# Fitting a helical minibinder to the loops of a cation transport protein

Loops offer a binder an awkward mixture of chemistry. This site, on a cation transport protein from Corynebacterium, combines nonpolar proline and alanine surfaces, exposed backbone groups that need hydrogen-bond partners, and histidines that can both pack and hydrogen-bond. A 94-residue minibinder had to accommodate all of them.

Target sequence: MTKNYQVKGIETREDAERVESELAQIPGFQGAEVSVESGHLTVDGHAISDEHVRDAVETAGFSLLDE

Starting binder: SNNALYEHRAGDFVVRLSGVSEELADFAREVLEDAVADGSTPAEVRAFIARDTASFIRYEGLSTEGARVVVQAPDGSEEDVSDAIVELIRAAEQ

Predicted complex (target, then binder):
């Protein structure tokens, strides 16, 4: 299952990698990709929690757009 | 102290949980539903339930004391993945 988000503040590949690294800790995680160009985030896994994704993105130093 | 027994079905799979919180049982239900929707094999379902439950326990800081998790496959076979969950948690702590 894939969930989609928008991340604010991503400017570099390094920023995206920090987000991806934090996401790897959440329950049910199988994979994620952050586009530097668009800020689009995809998270693949089972039972992915929006709250856990938000917390991981914030821990990396960025924020989600509420959609 | 918690004697609640949870039973969740998706497709022809069943997951049964006891000695766990309702939150963990609800998470396991969602894992089962998603894994079945993805067309997972019985071996994959058991692995996902074990792995993702262990991850949830670690992430939320829950206890494994008294916890039991059993997965029933479509052919009726059952596997207790409780020891696998404990081993995954112990491995991650090292």
């Amino acid at each position: 299952m894939t969930k989609n988000y928008q991340v604010k503040g991503i400017e570099t590949r390094e920023d995206a990698e920090r987000v991806e690294s934090e996401l790897a800790q959440i329950p049910g995680f199988q994979g994620a990709e952050v586009s530097v160009e668009s800020g689009h985030l995809t998270v693949d896994g089972h039972a992915i929690s929006d709250e856990h994704v938000r917390d991981a993105v914030e821990t990396a130093g960025f924020s989600l757009l509420d959609e | 102290s918690n004697n609640a027994l949870y039973e969740h079905r998706a497709g022809d799979f069943v997951v049964r949980l006891s000695g766990v919180s309702e939150e963990l049982a609800d998470f396991a239900r969602e894992v089962l539903e998603d894994a079945v929707a993805d067309g997972s094999t019985p071996a994959e379902v058991r692995a996902f339930i074990a792995r993702d439950t262990a991850s949830f326990i670690r992430y939320e800081g829950l206890s494994t004391e008294g916890a039991r998790v059993v997965v029933q496959a479509p052919d009726g076979s059952e596997e207790d993945v409780s020891d696998a969950i404990v081993e995954l948690i112990r491995a991650a702590e090292q």

All structures and effects on binding described here were predicted by computation, not measured.

In the starting model, binder helix 1 placed F27 against target P27 and A47, E30 against target A47, and V31 against target H46. Binder D34 touched target M1 and H46 and hydrogen-bonded to the A47 backbone, while binder D38 bonded to the target's M1 backbone and H46.

On binder helix 2, F48 met target H46, D52 met target G28, and F56 met target P27. Binder Y59 lay across target Q25, I26, P27 and H52, and binder E60 hydrogen-bonded to that last histidine.

Every swap below was made in the binder and judged against the template, the best design at that point.

## F48→L and Y59→I

The variant combining F48→L and Y59→I ranked far worse and could not be placed reliably on the target. Both helix 2 swaps replaced rings with smaller aliphatic groups, one at target H46 and the other along target Q25–P27 and H52. Lost packing area was a plausible cause, but the two effects could not be separated.

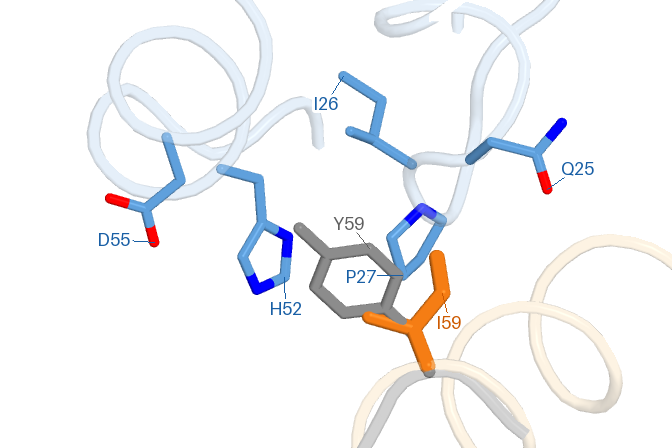
Y59→I overlaid on the template's pose near target Q25, I26, P27 and H52, with the old side chain gray, the new one orange and target residues blue. Only one of the repeated predictions is pictured each time, with dashes for its possible hydrogen bonds; the text counts only contacts that most of the models share.

## E30→Y

Predicted affinity fell sharply with E30→Y. The helix 1 glutamate had rested against target A47, whereas the tyrosine variant had no dependable binding pose. A stiff ring may have fitted less easily than a flexible, charged side chain, although the contacts did not establish why.

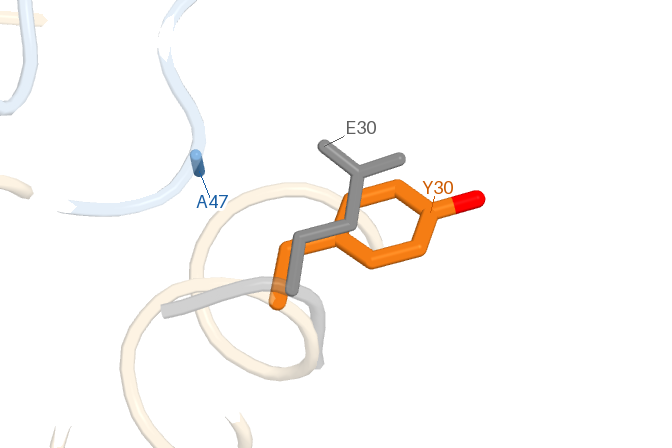
E30→Y beside target A47.

## F27→L

F27→L was strongly disfavored by the calculation. Binder F27 had covered target P27 and A47, bridging two loops, and with leucine the complex became uncertain. Aromatic faces pack well against proline rings, so keeping hydrophobicity alone was apparently not enough.

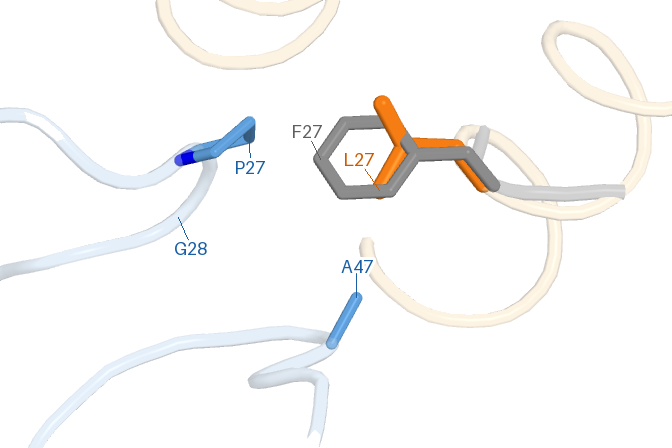
F27→L laid onto the template's pose, with target P27, G28 and A47.

## F48→V

The F48→V variant ranked worse. Valine still touched target H46 from helix 2, as phenylalanine had. The contact therefore survived, but such a short side chain probably covered the histidine less well.

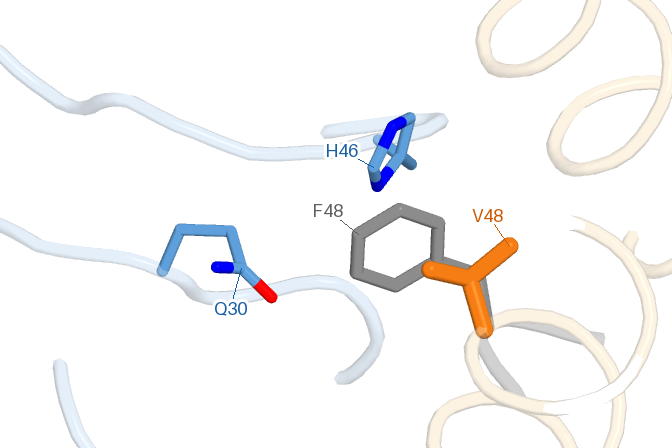
F48→V with target Q30 and H46.

## Y59→L

Y59→L was expected to hurt binding. Leucine kept contact with target P27 and H52 but no longer reached Q25 or I26. Binder E60 also lost its hydrogen bond to target H52, while binder R51 gained one to the target's F29 backbone. That gain apparently could not replace the broad coverage of the tyrosine.

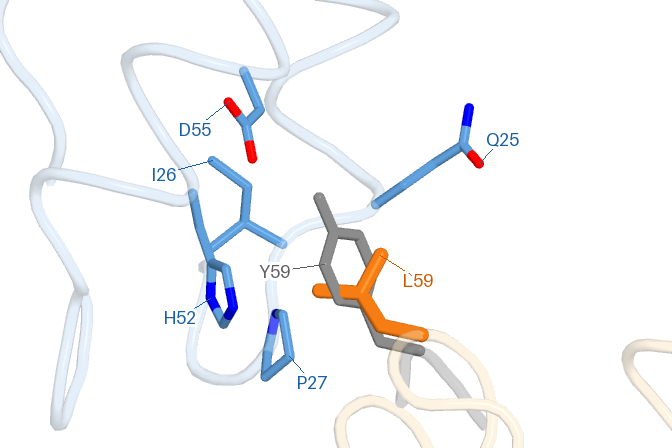
Y59→L among target Q25, I26, P27 and H52.

## F27→R and E60→N

Together, F27→R and E60→N ranked much worse, leaving no trustworthy pose. Arginine brought a charge to the position facing nonpolar target P27 and A47, and asparagine shortened the side chain that had bonded to target H52. The leucine result made binder position 27 a suspect, though either swap could have contributed.

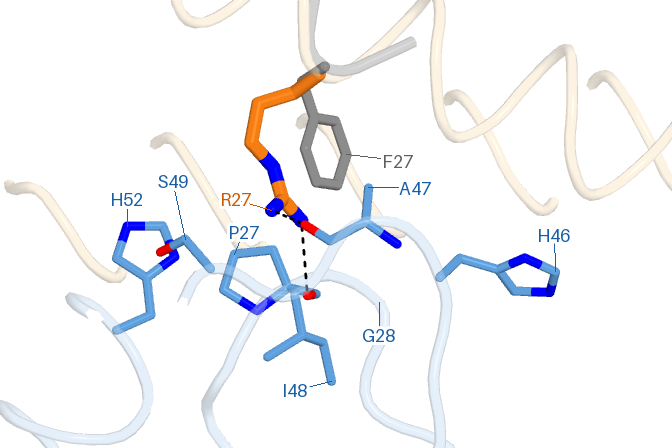
F27→R with target P27, G28, H46 and A47.

## F27→V

With F27→V, predicted affinity dropped steeply, and the binder's placement was again unresolved. Valine is even smaller than leucine and was presumably unable to span target P27 and A47 as the phenyl ring had.

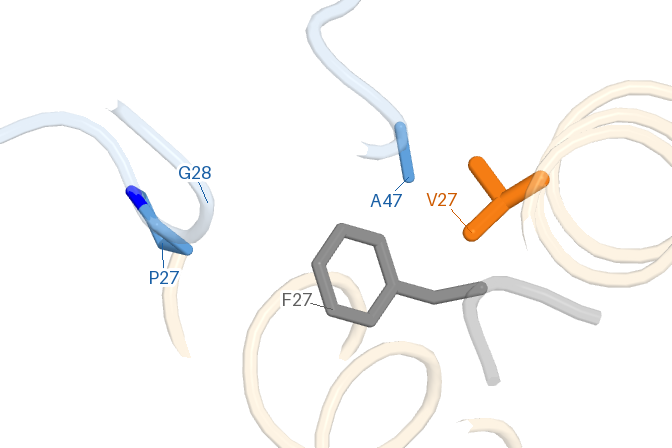
F27→V near target P27, G28 and A47.

## E60→Y

E60→Y ranked better and became the template. Glutamate had offered target H52 a hydrogen bond; tyrosine kept such a bond and also packed against the histidine, a likely source of the gain. Elsewhere on helix 2, D52 gained a hydrogen bond to target H46 and S55 gained one to the target's G28 backbone, while Y59 lost contact with target Q25.

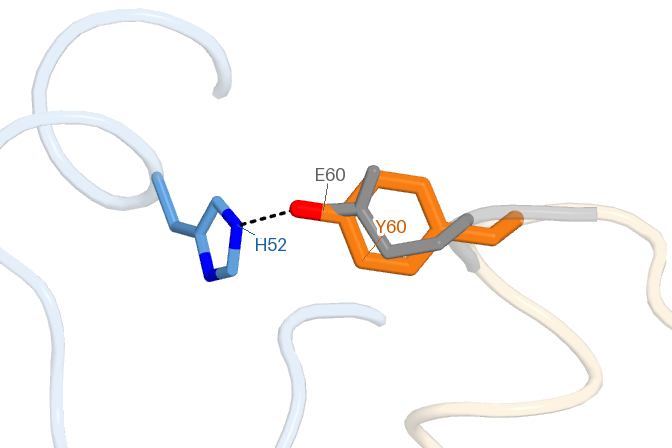
E60→Y next to target H52.

## F27→W and Y59→F

The calculation heavily disfavored F27→W paired with Y59→F, and gave no reliable complex. Tryptophan enlarged the ring facing target P27 and A47, while phenylalanine removed the hydroxyl from the ring lying on target I26, P27 and H52. Keeping both positions aromatic was insufficient, but the responsible swap remained unknown.

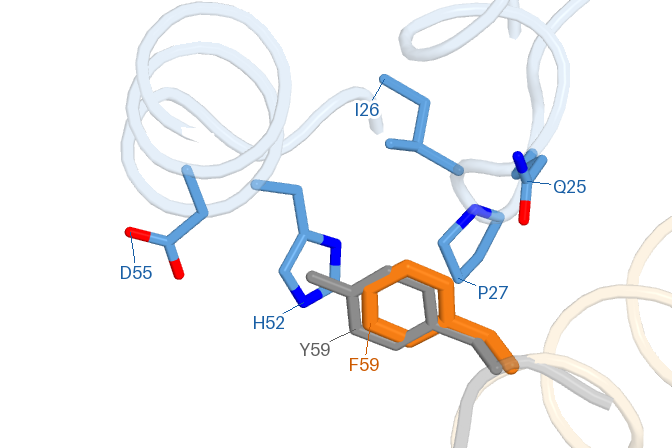
Y59→F with target Q25, I26, P27 and H52.

## A35→K

A35→K was expected to hurt considerably. The helix 1 alanine had only grazed target H46, yet with lysine no convincing pose emerged. Several binder side chains already surrounded that histidine, so a long, positively charged one may have crowded them.

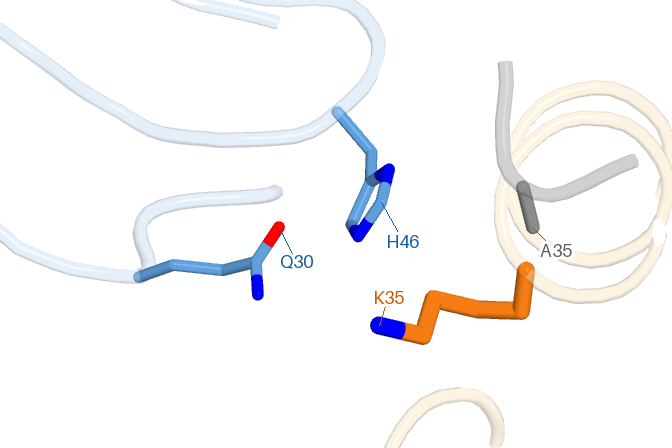
A35→K near target Q30 and H46.

## F48→M and S55→I

Combining F48→M with S55→I gave a far worse ranking and an uncertain binding arrangement. Methionine replaced the ring against target H46 with a flexible chain. Isoleucine removed the hydroxyl that had bonded to the target's G28 backbone and added branching beside that loop. Neither swap could be blamed individually.

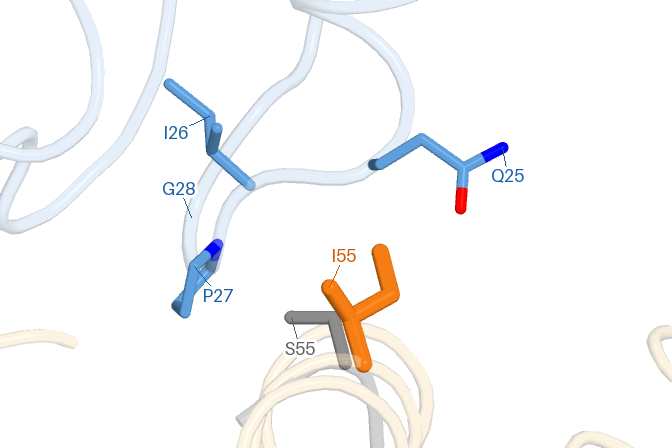
S55→I alongside target Q25, I26, P27 and G28.

## F48→I and D52→S

Predicted affinity rose with F48→I and D52→S, and both were carried into the template. Isoleucine maintained the packing against target H46. Serine only brushed target G28 and H46, giving up the aspartate's packing on the former and hydrogen bond to the latter. Binder D38 recovered the bond to the target's M1 backbone seen in the starting model, while binder E30 lost contact with target A47.

Smaller side chains may have let the helices settle more comfortably, but the contacts did not clearly explain the gain, and the credit belonged to the pair.

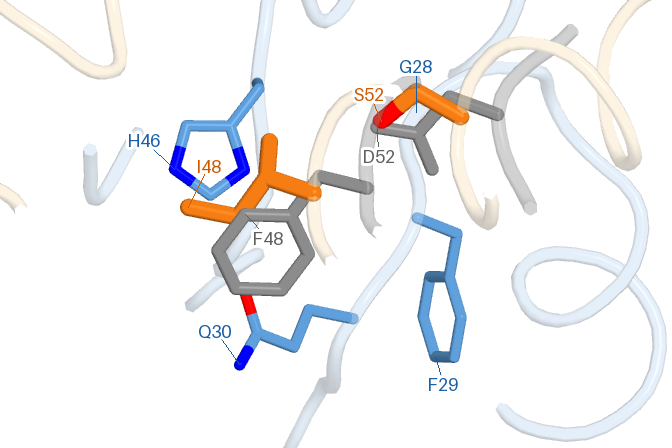
F48→I and D52→S with target G28, F29, Q30 and H46.

## I48→V and F56→L

The variant carrying I48→V and F56→L ranked far below the template. Valine still met target H46 and leucine still met target P27, so the contact partners alone did not explain the drop. Both side chains had shrunk, suggesting looser packing, in line with the earlier valine at binder position 48.

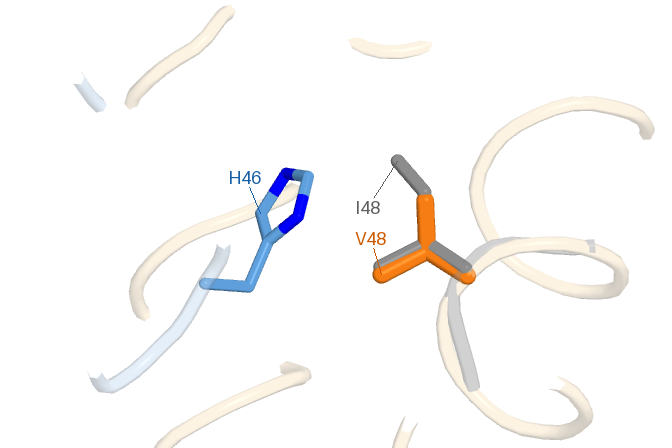
I48→V beside target H46.

## D38→E

D38→E was favored by the calculation and joined the template. At this stage the helix 1 aspartate bonded only to the target's M1 backbone. Glutamate preserved that bond, added one to target H46 and packed against the histidine too. One extra methylene apparently let the same acidic group serve both partners.

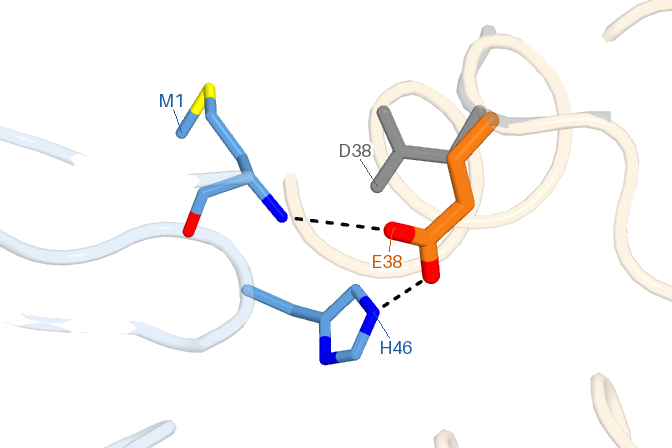
D38→E with target M1 and H46.

## Y60→S

Predicted affinity fell with Y60→S. Tyrosine had both packed against target H52 and hydrogen-bonded to it, whereas serine made no lasting contact with the target. Both carry a hydroxyl, but serine evidently lacked the reach and the ring surface to make use of this position.

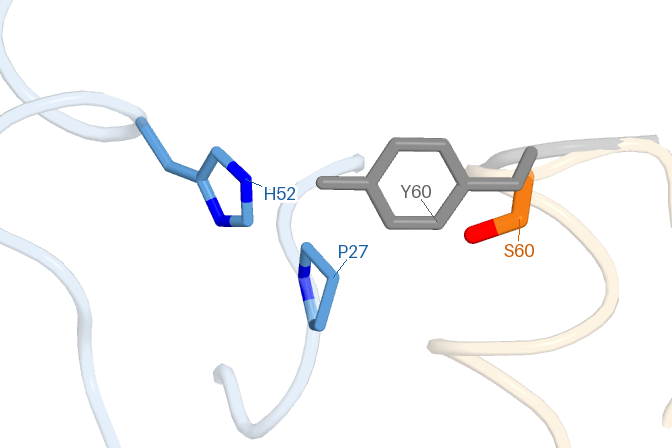
Y60→S with target P27 and H52.

## S55→L

S55→L ranked about the same, so the template kept serine. Leucine exchanged the hydrogen bond to the target's G28 backbone for packing against target Q25 and F29, and binder D34 lost contact with target M1. The gains and losses seemed to cancel. This also suggested that the serine's bond was replaceable, and that its loss alone did not explain the earlier variant containing S55→I.

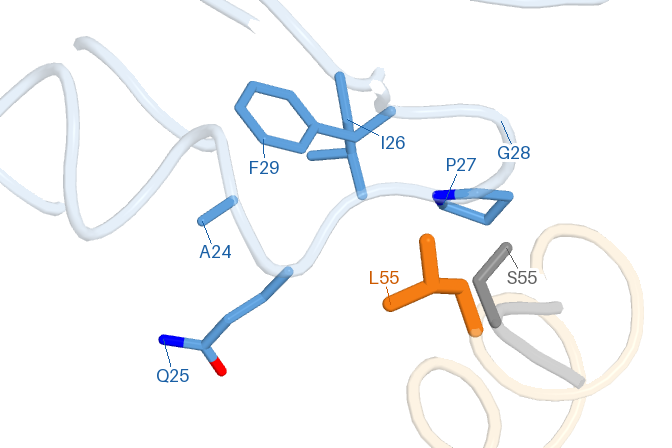
S55→L along target Q25, G28 and F29.

## E38→N and Y59→F

A large fall in predicted affinity followed E38→N with Y59→F. The shorter, neutral asparagine lost both hydrogen bonds and hardly reached target M1 or H46. Phenylalanine retained the tyrosine's partners and added target Q25. Binder D34 also lost its bond to the target's A47 backbone, and binder Y60 stopped packing against target H52. These losses pointed toward binder position 38, but Y59→F was never tested alone.

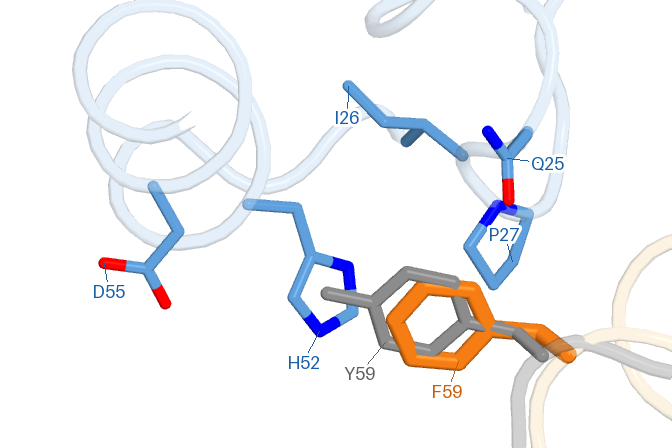
Y59→F against target Q25, I26, P27 and H52.

## S52→R

S52→R was strongly disfavored by the calculation. Serine had sat lightly beside target G28 and H46, and the arginine variant could not be positioned with confidence. This helix 2 position had accommodated both aspartate and serine, so arginine's bulk, positive charge or both were the likely trouble.

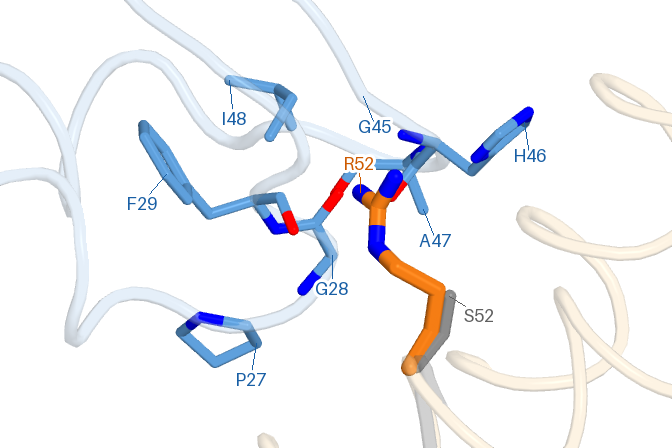
S52→R superimposed on the template's pose, with target G28, F29, H46 and A47.

## V31→Y and A35→T

V31→Y together with A35→T ranked much worse and yielded no credible pose. On helix 1, valine had packed against target H46 and alanine had just skimmed it. Enlarging both may have overfilled the space around the histidine, though their separate effects were unknown.

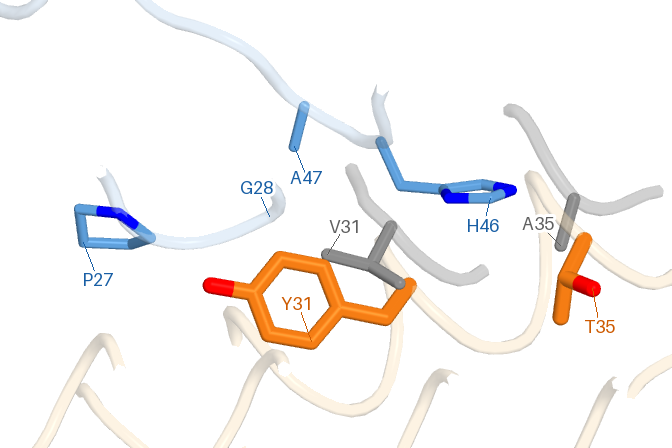
V31→Y and A35→T with target P27, G28, H46 and A47.

## The resulting design

The best design carried D38→E, F48→I, D52→S and E60→Y. It ranked far better than the start, and its interface was predicted with confidence.

Final binder: SNNALYEHRAGDFVVRLSGVSEELADFAREVLEDAVAEGSTPAEVRAIIARSTASFIRYYGLSTEGARVVVQAPDGSEEDVSDAIVELIRAAEQ

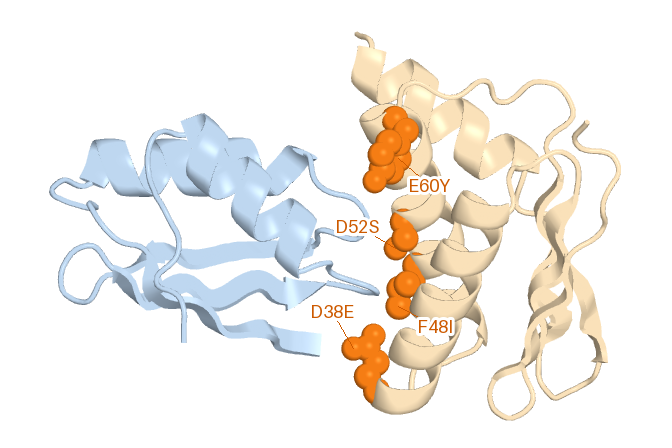
The whole final complex, with the target pale blue, the binder pale orange and side chains that differ from the start as orange spheres.

## What this target wants from a binder

Around target P27, the predictions favored aromatic coverage from binder F27, F56 and Y59. Phenylalanine at 27 outranked both leucine and valine, and tyrosine at 59 outranked leucine; the evidence at 56 came only from a double swap. At target H52, they favored a tyrosine at binder position 60, able to pack and hydrogen-bond at once.

Around target H46, the preferred arrangement was hydrophobic packing from binder V31 and I48, the latter introduced together with a small serine at 52. Glutamate at binder position 38 linked that histidine to the target's M1 backbone, and binder D34, never varied, bonded to the target's A47 backbone. Binder position 55 accepted either a hydrogen-bonding serine or a packing leucine.

The predictions argued against shrinking the side chains that cover target P27 and H52, against valine at binder position 48, and against tyrosine at 30. They also disfavored long, positive side chains at binder positions 35 and 52, where small residues appeared to leave the room that target H46 needed.